Mutating a minibinder against BtrO

A phenylalanine on one of the target's helices stands out among its mostly charged and polar neighbours. The target is 4-(gamma-L-glutamylamino)butanoyl-[BtrI acyl-carrier protein] monooxygenase BtrO from Niallia circulans, possibly just one domain of it. All structures and changes in binding described here are computed, with nothing measured at the bench.

Target sequence: MDNKERNTLYQVVYAISGVTGEDGDELVETFKQGPMEVDKRDFFEIVQRVESLFDCTLDMNLEGPYLIHADEIVTKITKLNV

Starting binder, 74 residues: SSIREKALEALEELVERYLDFFLFIGIDPEELRRMALEVYLERVRKGEIKAENYDDPVFIYLIIREARQRLRAQ

Backbone model:
Amino acid sequence: MDNKERNTLYQVVYAISGVTGEDGDELVETFKQGPMEVDKRDFFEIVQRVESLFDCTLDMNLEGPYLIHADEIVTKITKLNV
Amino acid sequence: SSIREKALEALEELVERYLDFFLFIGIDPEELRRMALEVYLERVRKGEIKAENYDDPVFIYLIIREARQRLRAQ
Repeated sequence: MDNKERNTLYQVVYAISGVTGEDGDELVETFKQGPMEVDKRDFFEIVQRVESLFDCTLDMNLEGPYLIHADEIVTKITKLNV
Repeated sequence: SSIREKALEALEELVERYLDFFLFIGIDPEELRRMALEVYLERVRKGEIKAENYDDPVFIYLIIREARQRLRAQ
């Protein structure tokens, strides 16, 4: 993972941490294991913060189940910034 | 109170919950709240959402996203 992708990941984790209250280092480890399931309110708050942070639209699934795939989010953001 | 007032309260609560975050990324929370209300009222008038959807997380997300996009376009 290059520096741009790593910096993007930590910014995404920052946004998620602000919603869930989980520690950022713990979130990074969680995402190494797979996606994180969140409730509908947390899902849209996370998506809102990430899209606002990067000034983008992620085209996330609106109907559920509500899964945060941090690697997919980072990839989408990195491609938008190429 | 009316549904419009409930919508305003829901948007204000969301802005307050995210206050530090919006300030950190340089978005004026009061401008965002005012624009979000404008977007909500417009979408209800056009029949794109129902007035009672004011606190549904997905509609709040869509409203705030459009409000942010409008502010960025100014």

The binder meets the target mainly through helices 1 and 3. Each trial mutates the working design, meaning the best binder so far, and is compared with it.

What does V58E/I64M do to helix 3, where V58 rests against target K40, F44 and L62, and I64 against target Q48? Predicted binding is reduced, so the start remains the working design. E58 loses target K40 and M64 only grazes target Q48. Looser packing may be responsible, though the two effects cannot be separated.

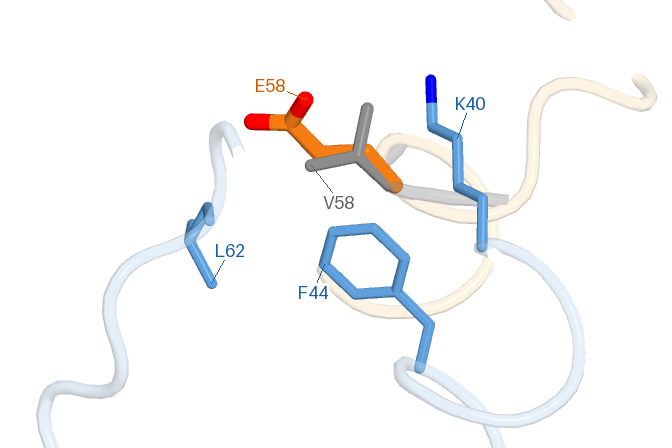
V58E beside target K40, F44 and L62, with the old side chain gray, the new one orange and target residues blue. Here and below, any dashes link polar atoms that lie close in one sampled model; the text counts only contacts that most of the models share.

How does L14Y/Y18H/V58E/R65K fare, given that L14 has no steady partner, Y18 touches target E45 and R49, V58 sits as before, and R65 touches target T57? Predicted affinity rises, and all four mutations are kept. Binder Y14 reaches target E45, H18 hydrogen-bonds to target E45 and R49, and K65 forms a salt bridge with target E51 and a hydrogen bond with T57. These polar pairings probably outweigh the thinner packing of E58, which retains only target F44.

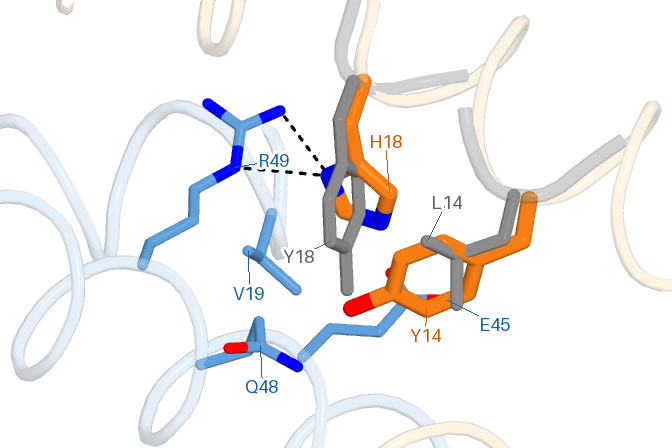
Y18H and L14Y with target V19, E45, Q48 and R49.

Does E12S/L19R/R33V/I60Q matter, when none of these residues, spread over all three helices, steadily touches the target? Predicted binding is slightly improved, making this the working design. Q60 hydrogen-bonds to target R41, which also gains a salt bridge and a backbone hydrogen bond with binder D55. Engaging that arginine may help, but the other mutations could contribute.

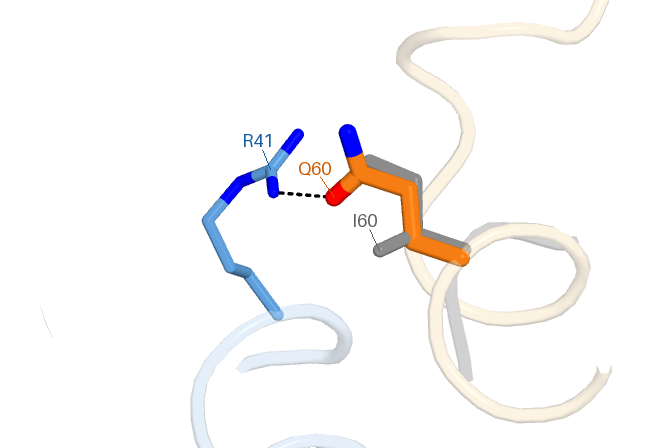
I60Q beside target R41.

What follows from F24W/R68N, where F24 in helix 1 brushes target L53, and R68 in helix 3 bonds with target S52 and D55? Predicted binding is essentially unchanged, and neither mutation is kept. W24 lies against target Y14 and L53, while N68 keeps the hydrogen bond to target S52 without the salt bridge. Gains may offset losses, or both may matter little.

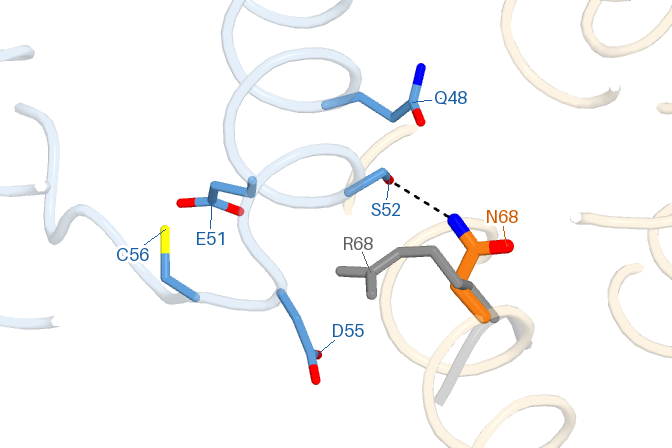
R68N near target E51, S52 and D55.

What about F21Y/E58Q, with F21 in helix 1 covering target R49, S52 and L53, and E58 touching target F44? Predicted affinity holds about level, and the working design stays. Y21 contacts target Y14, A15 and R49, hydrogen-bonding to that arginine's backbone, and Q58 still meets target F44. Either ring seems acceptable at 21, and the charge at 58 looks dispensable.

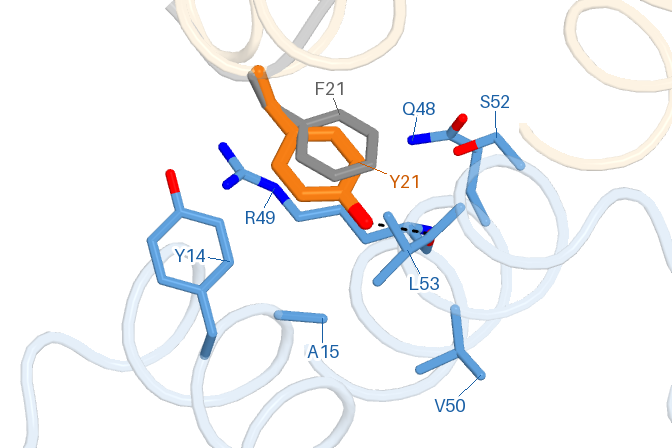
F21Y among target Y14, A15, R49, S52 and L53.

What happens with Y61V/K65Y, when Y61 in helix 3 spans target F44, V47, Q48 and E51, and both Y61 and K65 bond to that glutamate? Predicted affinity falls sharply, and the pair is dropped. The binder can no longer be placed reliably, so its contacts are unknown. Valine plausibly cannot fill the ring's space, and tyrosine lacks lysine's charge, but either change could dominate.

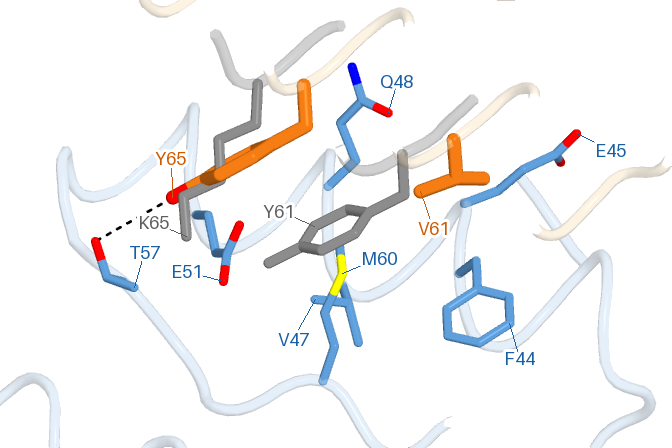
Y61V and K65Y with target F44, V47, Q48, E51 and T57.

Where does R17S/E58Y/I64Q/K65D lead, given that R17 in helix 1 and K65 form salt bridges with target E45 and E51, while E58 and I64 touch target F44 and Q48? Predicted binding is greatly reduced, leaving the working design in place. No dependable arrangement of the complex emerges. An aspartate facing target E51 may be repelled, although that is only one of four changes.

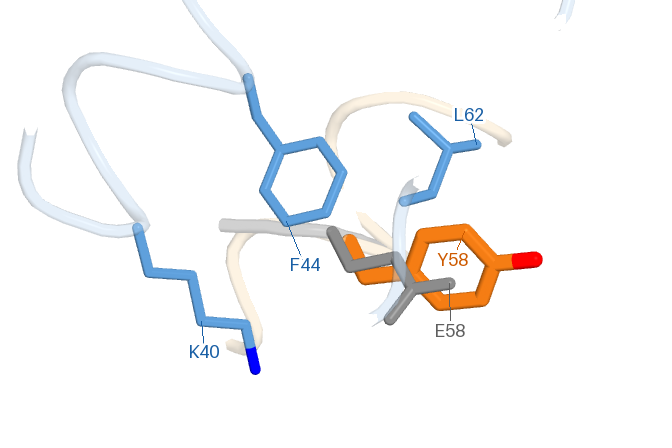
E58Y with target K40, F44 and L62.

How does helix 1 take H18N/F22Y, where H18 bonds to target E45 and R49 and F22 leans on target Q48? Predicted binding is about the same, and the pair is set aside. N18 preserves the hydrogen bonds with less packing, and Y22 hydrogen-bonds to target Q48. This suggests that polar bonding matters more than a ring at 18.

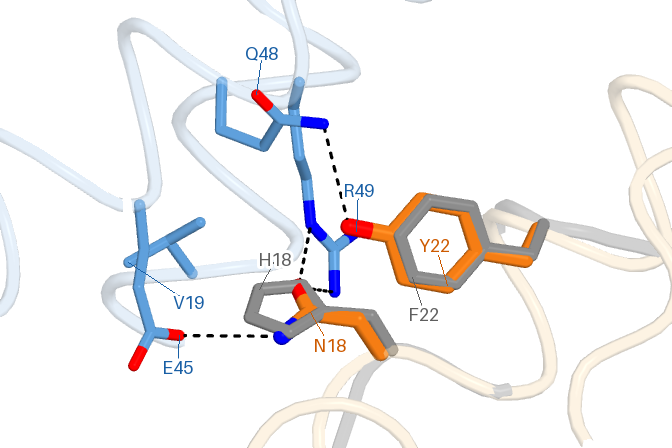
H18N and F22Y with target E45, Q48 and R49.

What comes of K50P/D55A/K65R/A73R, when binder D55, in a loop, holds target R41, K65 holds target E51 and T57, and K50 and A73 lack steady partners? Predicted affinity hardly moves, so nothing is carried forward. A55 and Q60 both let go of target R41, and R65 only skims target Q48, E51 and T57. Those bonds may be dispensable, or offset by gains such as a backbone hydrogen bond between Y61 and target Q48.

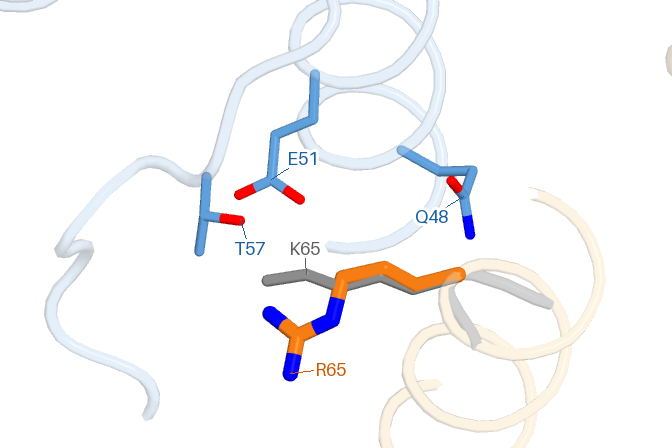
K65R beside target Q48, E51 and T57.

What is the effect of I25T/K65L, with I25 in helix 1 set against target S52 and L53, and K65 paired with target E51? Predicted binding is reduced, and both are discarded. T25 scarcely reaches its neighbours, L65 has no steady contact, and R68 loses its salt bridge to target D55. Giving up nonpolar packing and charge pairing together probably accounts for the drop.

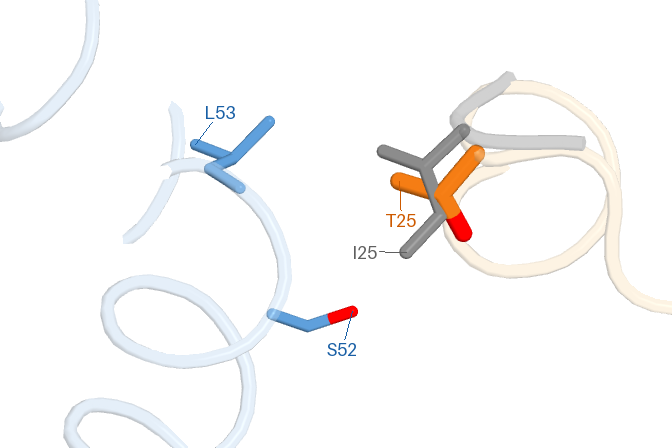
I25T beside target S52 and L53.

Does K6E/K50P/R68V/R72K shift anything, given that K6 and K50 make no steady contact and both helix 3 arginines pair with target D55? Predicted binding is roughly unchanged, and the working design stands. V68 makes only glancing contact with target S52, but K72 bonds to that serine's backbone and still pairs with target D55. One positive charge may be enough here.

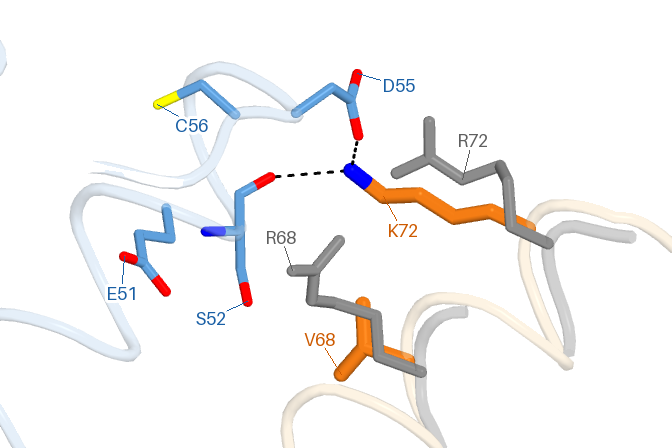
R68V and R72K with target E51, S52, D55 and C56.

How does the site respond to F21D/Q60E, which puts acids in place of the ring over target R49, S52 and L53 and the amide bonded to target R41? Predicted affinity falls, and neither is retained. D21 and E60 do form salt bridges, with target R49 and R41 respectively. Yet position 21 loses target L53 and H18 loses target R49, so the new charge pairs apparently cannot repay what they displace.

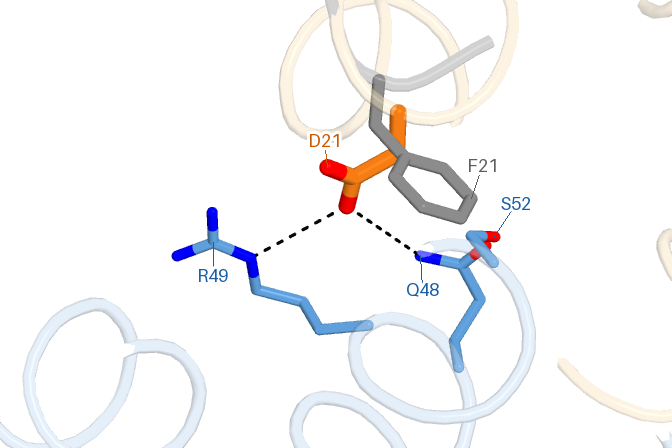
F21D with target Q48, R49 and S52, the old binder overlaid on the new pose.

What does R17Q/Q60Y bring, where R17 pairs with target E45 while close to the like charge of target R41, Q60's partner? Predicted binding is reduced, so the working design stays. Q17 makes only faint contact and Y60 no steady one, while binder Y14 loses its packing and H18 its hydrogen bond with target E45. This wider loosening around the glutamate may be the cost.

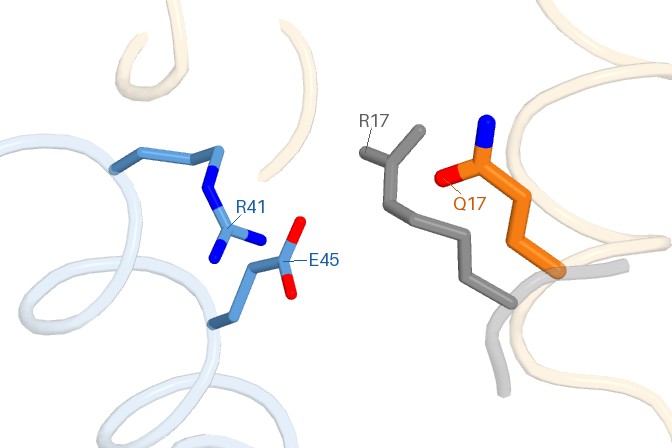
R17Q beside target R41 and E45.

And R43M/Q60L/Q69K/R72K, where Q60 bonds to target R41, R72 pairs with target D55, and the other two lack steady partners? There is little change in predicted affinity, and the set is left behind. K72 keeps the salt bridge and K69 brushes target T57, but L60 and binder D55 lose their bonds to target R41. Those bonds again look optional.

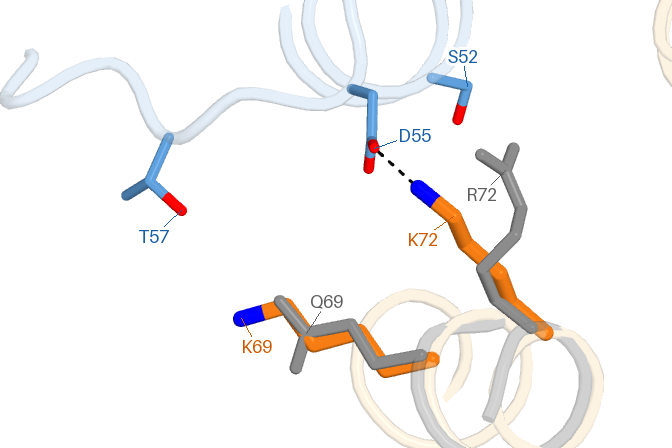
R72K and Q69K with target S52, D55 and T57.

What results from R17E/D55E, which reverses the charge paired with target E45 and lengthens the loop acid paired with target R41? Predicted binding is effectively unchanged, and neither is adopted. E17 now sits near the like charge of target E45, and E55 keeps only a backbone hydrogen bond with target R41. The contacts do not explain this tolerance.

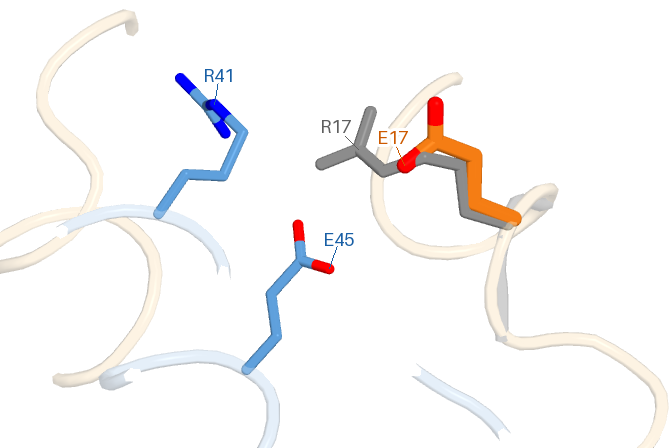
R17E beside target R41 and E45.

How does R45A/R68V compare, with binder R45 in helix 2 making no steady contact and R68 bonding to target S52 and D55? Predicted affinity rises slightly, and both mutations join the working design. A45 has no steady partner and V68 hardly meets target S52, but K65 and R72 gain hydrogen bonds to the target backbone at C56 and S52, respectively. Valine may give these neighbours room, though its earlier appearance brought no net gain, so it cannot take sole credit.

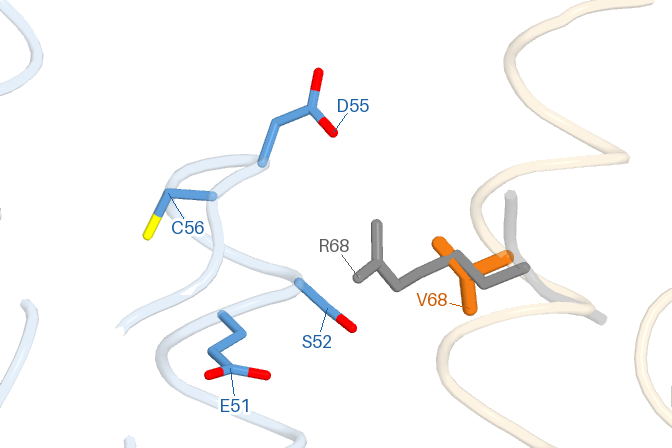
R68V near target E51, S52, D55 and C56.

This working design is the best overall, with predicted binding far better than the start's. It carries E12S/L14Y/Y18H/L19R/R33V/R45A/V58E/I60Q/R65K/R68V.

Final sequence: SSIREKALEALSEYVERHRDFFLFIGIDPEELVRMALEVYLERVAKGEIKAENYDDPEFQYLIIKEAVQRLRAQ

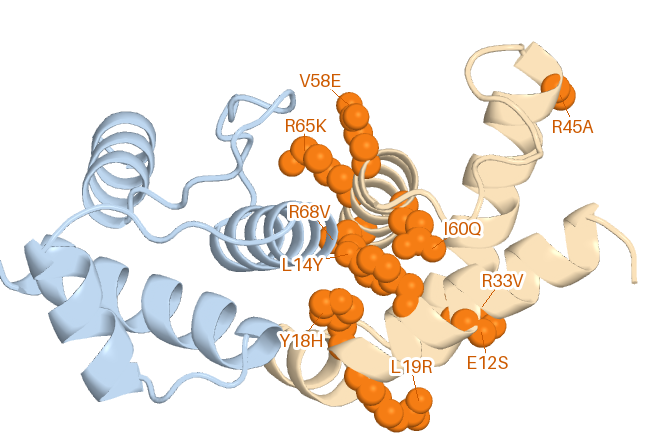
The whole final complex, with the target pale blue, the binder pale orange and side chains that differ from the start as orange spheres.

The predictions favor aromatic and nonpolar packing bordered by polar bonds, although no mutation is tested alone. On binder helix 3, that means tyrosine at 61 across target F44, V47, Q48 and E51, isoleucine at 64, and a positive side chain at 65 near target E51. On helix 1, they favor an aromatic ring at 21 and isoleucine at 25 near target L53, with tyrosine at 14 and a hydrogen-bonding histidine or asparagine at 18 facing target E45.

Binder position 68 can be small, 72 accepts arginine or lysine, and bonds to target R41 appear negotiable. The predictions argue against shrinking 61 or 25 while removing the positive charge at 65, against combinations that put an acid at 65, and against trading the ring at 21 for a salt bridge.